# Nanobody contacts with a phospholipase C/D domain protein

The target was a phospholipase C/D domain-containing protein from Chloroflexota.

Target sequence: MATWIAHLRIAENLLGEISGLDPVAFTFGSLAPDSGIPNADWTQFDPPKEVTHFLRQGEGEQAVHDLEFYRAYLAGLKLDGDAARYSFILGYYLHLVCDRLWAYRIGVPSKHAYANLIAERGNKEAWGLIKDDWYGLDQLYVHAHPKGIFWRVLMRSNNPPQYLPFVTEAALNQQLDYIRKFYSEPEPAWLLDRPYPYLNEVTMSRWIVEASASLLKIYKRFDEIAVLNGAPSVLALIDPSEFAMYDAPLGDVGQIGNLPYTD

Starting nanobody, numbered sequentially along the chain: QVQLVESGGGLVQAGGSLRLSCAASGYTFRNRQFGWFRQAPGKEREGVAAMVGGESYKLYADSVKGRFTISRDKGKNTVYLQMDSLKPEDTATYYCAAGLSPDIIIDWAHWGQGTQVTVSS

All structures and binding changes described here were computed, and none was measured.

## CDR1 and neighboring loops

The first variant was Y27→W/L59→K/S101→L/I104→V. Binder L59 rested on target W42, while the other three only grazed the target. Computed binding went down. K59 kept the W42 contact and L101 reached target K131, but CDR2 lost hydrogen bonds to target Q174 and E185, which may have outweighed the gain.

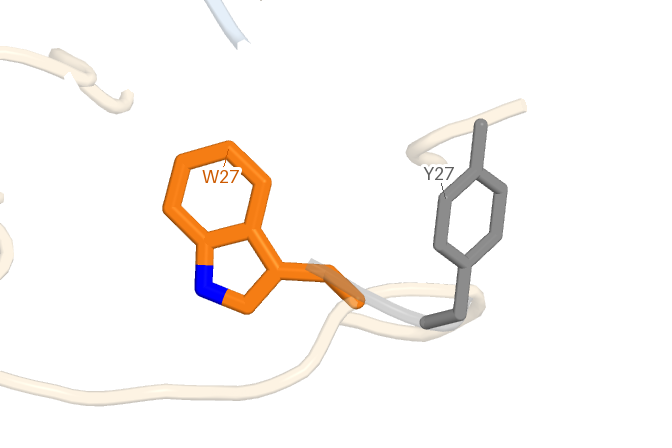
Y27→W, with the old side chain (gray) overlaid on the new (orange) and no target residue (otherwise blue) near enough to draw. Throughout, dashed lines are the polar contacts of just the one model drawn; the text goes by what most predictions agree on, which may be fewer bonds.

N31→I changed a CDR1 residue with no stable target contact. Predicted affinity increased, and this became the parent. I31 had no steady partner either, but the pose shifted, bringing binder F29 against target P260 and Y261. The benefit was probably indirect.

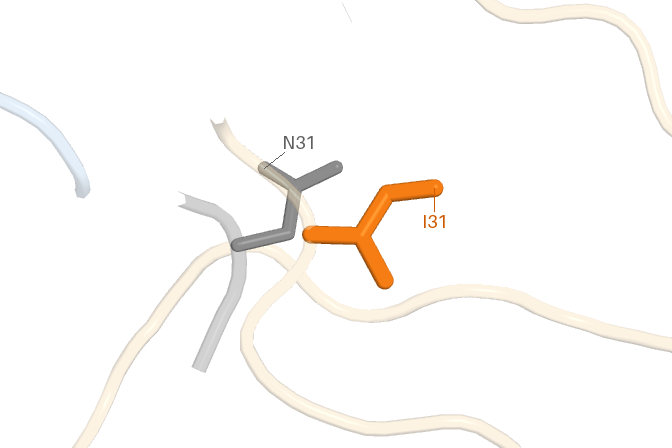
N31→I, with no target residue within drawing range.

## CDR2, CDR3 and the target helices

In G54→N/Y57→F, the glycine had skimmed target E187 and the tyrosine had lain against target D177 and Y178. Predicted binding was essentially unchanged, so the parent stayed. F57 retained Y178 and N54 remained peripheral, apparently adding little.

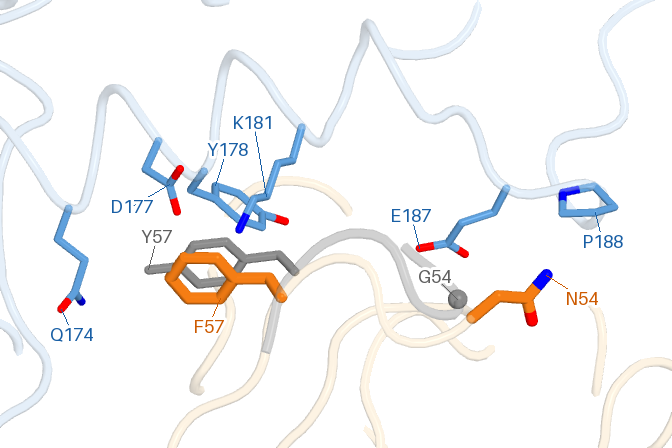
Y57→F and G54→N beside target D177, Y178, E187 and P188.

S56→N/I104→L replaced a serine touching target K181 and E185 and an isoleucine touching target F45. Computed binding held about level, and neither mutation was kept. N56 hydrogen-bonded to E185 while L104 left F45, plausibly an even trade.

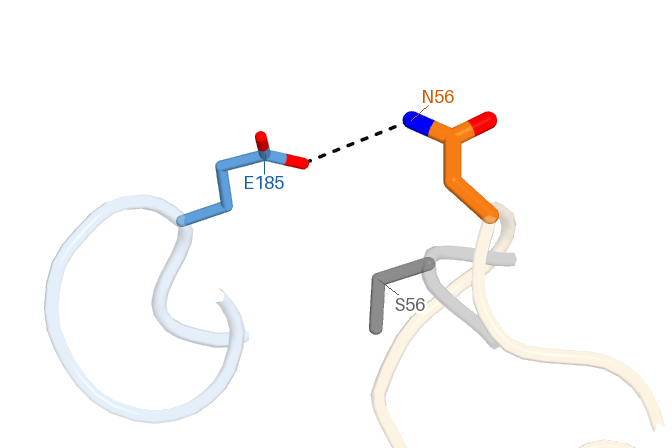
S56→N near target E185, with the old binder overlaid.

R30→S/R32→K/S56→D/P102→S altered both arginines paired with target D132, the serine beside target E185, and a proline seated against target K131 and Y135. Predicted affinity decreased sharply. K32 kept its salt bridge, but S30 could not form one, D56 put negative charge near E185, and binder D103 lost its pairing with K131. Any of these could have contributed.

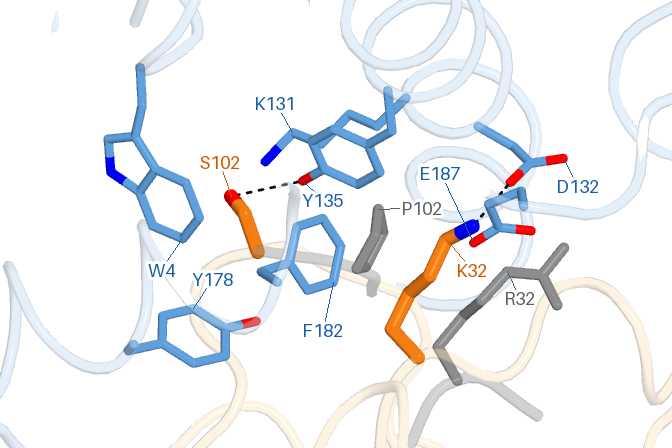
P102→S and R32→K among target K131, D132, Y135 and F182.

G54→P/W108→M changed the glycine near target E187 and a tryptophan that contacted target W42 and, through its backbone, K124. The variant was expected to be a weaker binder. P54 met target K181 and F182, but M108 kept neither tryptophan interaction, a likely cost.

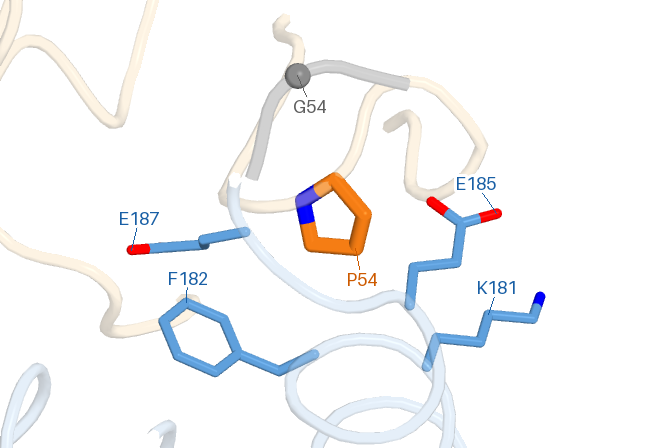
G54→P beside target K181, F182, E185 and E187.

V52→S/G53→L/S101→E replaced a valine lying on target Y178 and two small, lightly engaged residues. Computed binding went down steeply. S52 lost Y178, and although E101 formed a salt bridge with target K131, binder D103 lost its own. The variant seemed to sacrifice hydrophobic contact while merely exchanging ion pairs.

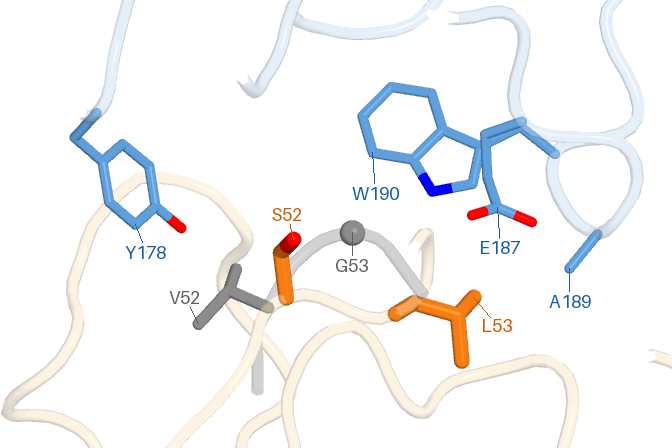
G53→L and V52→S near target Y178, A189 and W190.

G53→A/G54→N/S56→N changed two glycines near target E187 and the serine on target K181 and E185. Predicted affinity scarcely moved, and the parent was retained. A53 fitted against target E187 and W190, and both asparagines made hydrogen bonds. However, binder R30 lost its bridge to target D132, perhaps cancelling those gains.

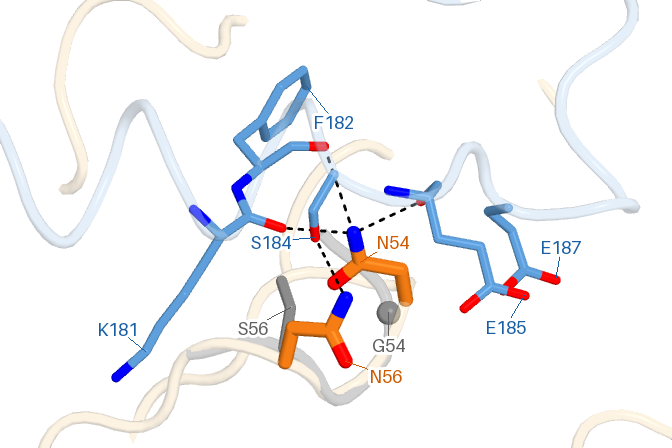
G54→N and S56→N near target K181, F182, S184 and E185, with the old binder overlaid.

S101→G/W108→Y altered the serine skirting target G128 and the tryptophan on target W42. Predicted binding was reduced. Tyrosine, although aromatic, did not preserve the W42 contact, and glycine may also have loosened CDR3.

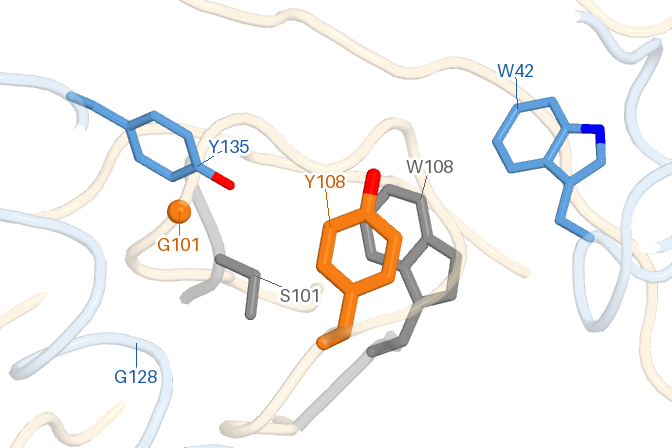
W108→Y and S101→G with target W42, G128 and Y135.

## The Y178 helix and the W190 loop

In F29→N/R32→K/Y57→F, the old residues had contacted target P260 and Y261, D132 and W190, and D177 and Y178, respectively. Computed binding went up, and all three mutations entered the parent. N29 made a backbone-to-backbone hydrogen bond with target L191, K32 added target F182 while keeping D132, and F57 spread along the target helix from Q174 to K181. The overall fit was probably better, though no single mutation could be credited.

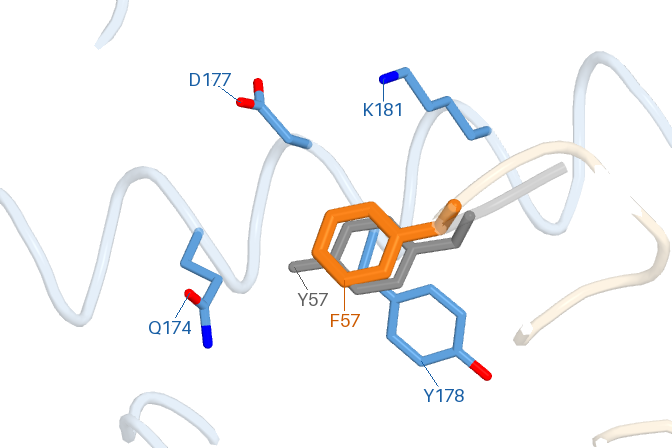
Y57→F against target Q174, D177, Y178 and K181.

G26→Y/G54→R put large side chains on glycines that had brushed target Y261 and E187, respectively. The pair was expected to reduce affinity. Y26 found no lasting partner, R54 touched target P188, and binder N29 lost its backbone bond to target L191. The added bulk may have disturbed the loops.

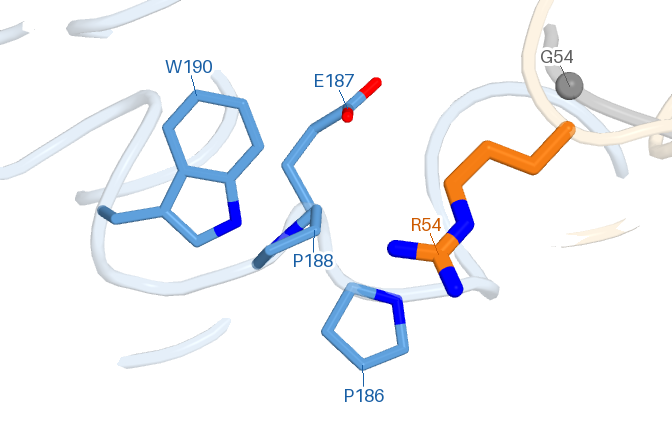
G54→R near target P186, E187, P188 and W190.

G26→Y/G53→A/L100→I/I105→T changed two marginal glycines, a leucine on target G128 and L129, and an isoleucine nestled in the target's W42 loop. Predicted binding was about the same, leaving the parent in place. Y26 reached target D263 and A53 met target E187 and W190, possibly offset by T105's smaller footprint and the loss of binder N29's backbone bond.

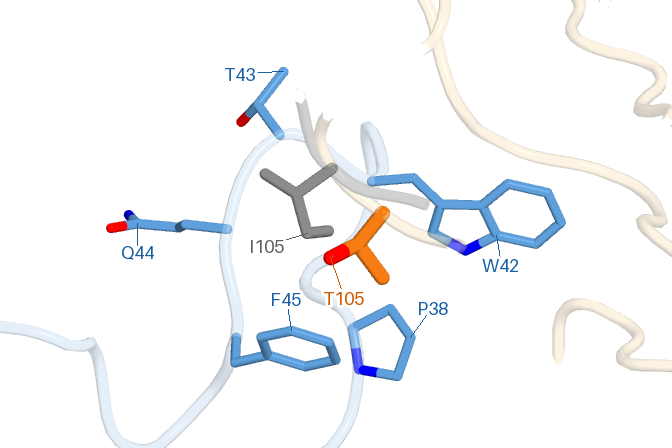
I105→T beside target P38, W42, T43, Q44 and F45.

F57→L/S101→R replaced the ring lying along the target's Y178 helix and the serine close to target K131. This variant was expected to be a much weaker binder. L57 held only Y178, while R101 gained packing but placed positive charge beside K131. Lost helix coverage and repulsion were both plausible causes.

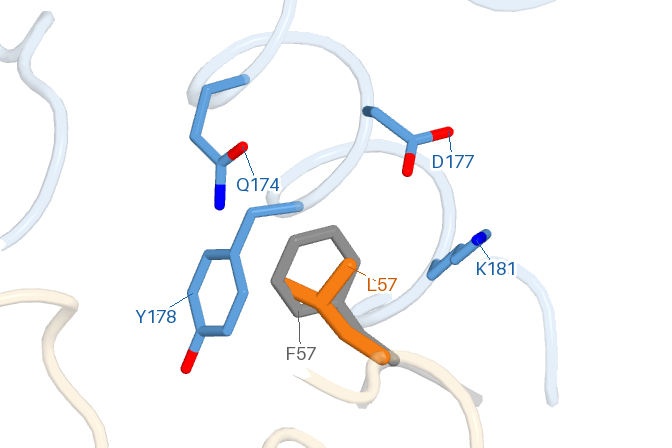
F57→L facing target Q174, D177, Y178 and K181.

## The W42 loop and the F182 surface

V52→L/I105→S changed the valine on target Y178 and the isoleucine spanning target P38 and W42 through F45. Predicted binding was improved, making this the parent. L52 still lay on Y178, whereas S105 barely reached F45. The contacts did not explain the gain.

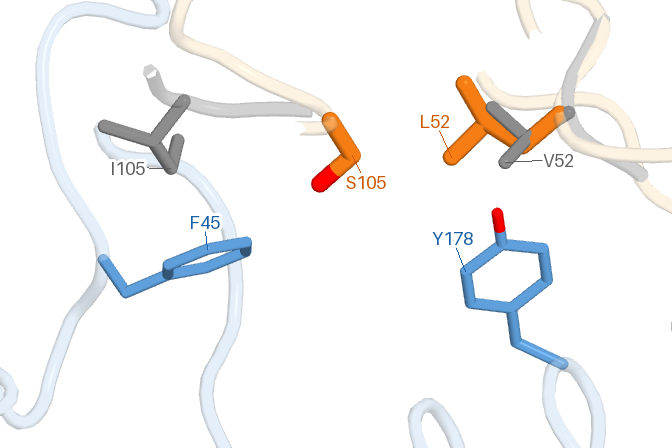
I105→S and V52→L with target F45 and Y178, the old binder overlaid.

S56→N/I104→L was tried on this parent, where S56 hydrogen-bonded to target K181 and E185 and I104 had no consistent partner. Predicted affinity decreased. N56 preserved the serine's interactions, and L104 settled against target F45, Q175 and Y178. Binder F57 and P102 lost contact with target K181 and W4, respectively, suggesting a cost to neighboring packing.

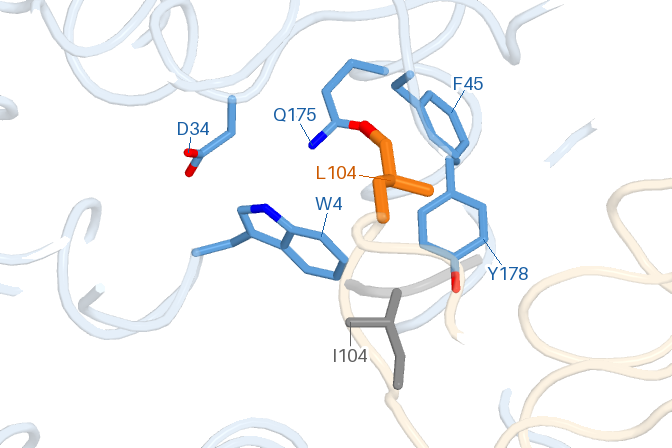
I104→L near target F45, Q175 and Y178, with the old binder overlaid.

G53→A/S56→N/I104→L/D107→V combined that pair with mutations of a glycine grazing target W190 and an aspartate grazing target K124. The set was expected to enhance affinity and became the parent. A53 contacted target E187 and W190, V107 had no steady partner, and L104 now occupied the W42 loop surface once covered by binder I105. Adding A53, V107 or both reversed the pair's effect, perhaps by letting the leucine sit differently.

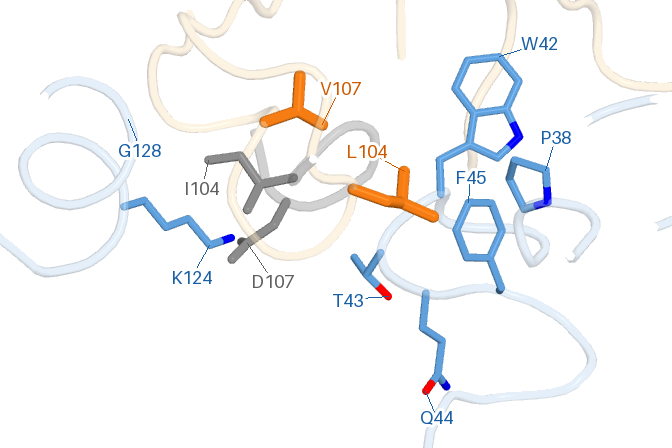
I104→L and D107→V with target P38, W42, F45 and K124.

K32→R/W108→F changed the lysine contacting target D132, F182 and W190, and the tryptophan that lay against target W42 and hydrogen-bonded to its backbone. Computed binding went down markedly. R32 kept the salt bridge but lost F182, and CDR1 lost backbone bonds to target W190 and L191. F108, smaller and lacking the indole NH, left W42. Either mutation could have been responsible.

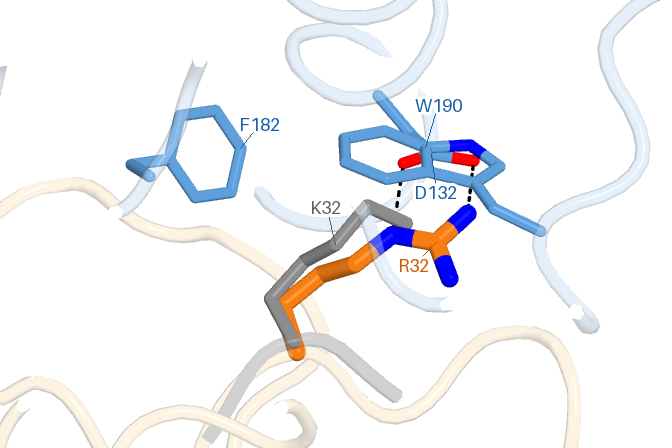
K32→R beside target D132, F182 and W190.

## The whole interface

The best design carried F29→N/N31→I/R32→K/V52→L/G53→A/S56→N/Y57→F/I104→L/I105→S/D107→V. It was predicted to bind far better than the start, with a confidently modelled interface.

Final sequence: QVQLVESGGGLVQAGGSLRLSCAASGYTNRIKQFGWFRQAPGKEREGVAAMLAGENFKLYADSVKGRFTISRDKGKNTVYLQMDSLKPEDTATYYCAAGLSPDLSIVWAHWGQGTQVTVSS

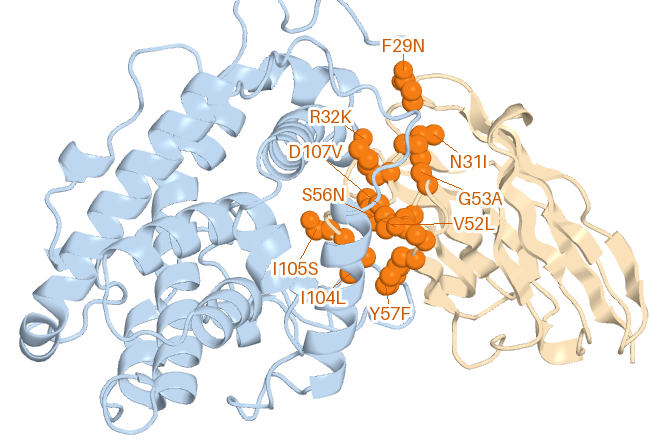
The final complex, with the target pale blue, the binder pale orange and the mutated side chains as orange spheres.

In CDR1, the predictions favored positive side chains at binder positions 30 and 32 facing target D132, with backbone hydrogen bonds from 29 and 31 to the target's W190 loop. In CDR2, they favored an aliphatic residue at 52 and an aromatic ring at 57 along the target's Y178 helix. In CDR3, the preferred arrangement set P102 against target aromatics, D103 opposite target K131, and L104 and W108 on the target's W42 loop, which the binder framework also contacted. Leucine at 104 was favored only with accompanying mutations.

The predictions argued against placing an acid at binder position 56 near target E185, or a base at 101 near target K131. Every variant that replaced binder S101 or W108 also had lower computed binding. Those variants all carried other mutations, so keeping serine and tryptophan there is an inferred preference.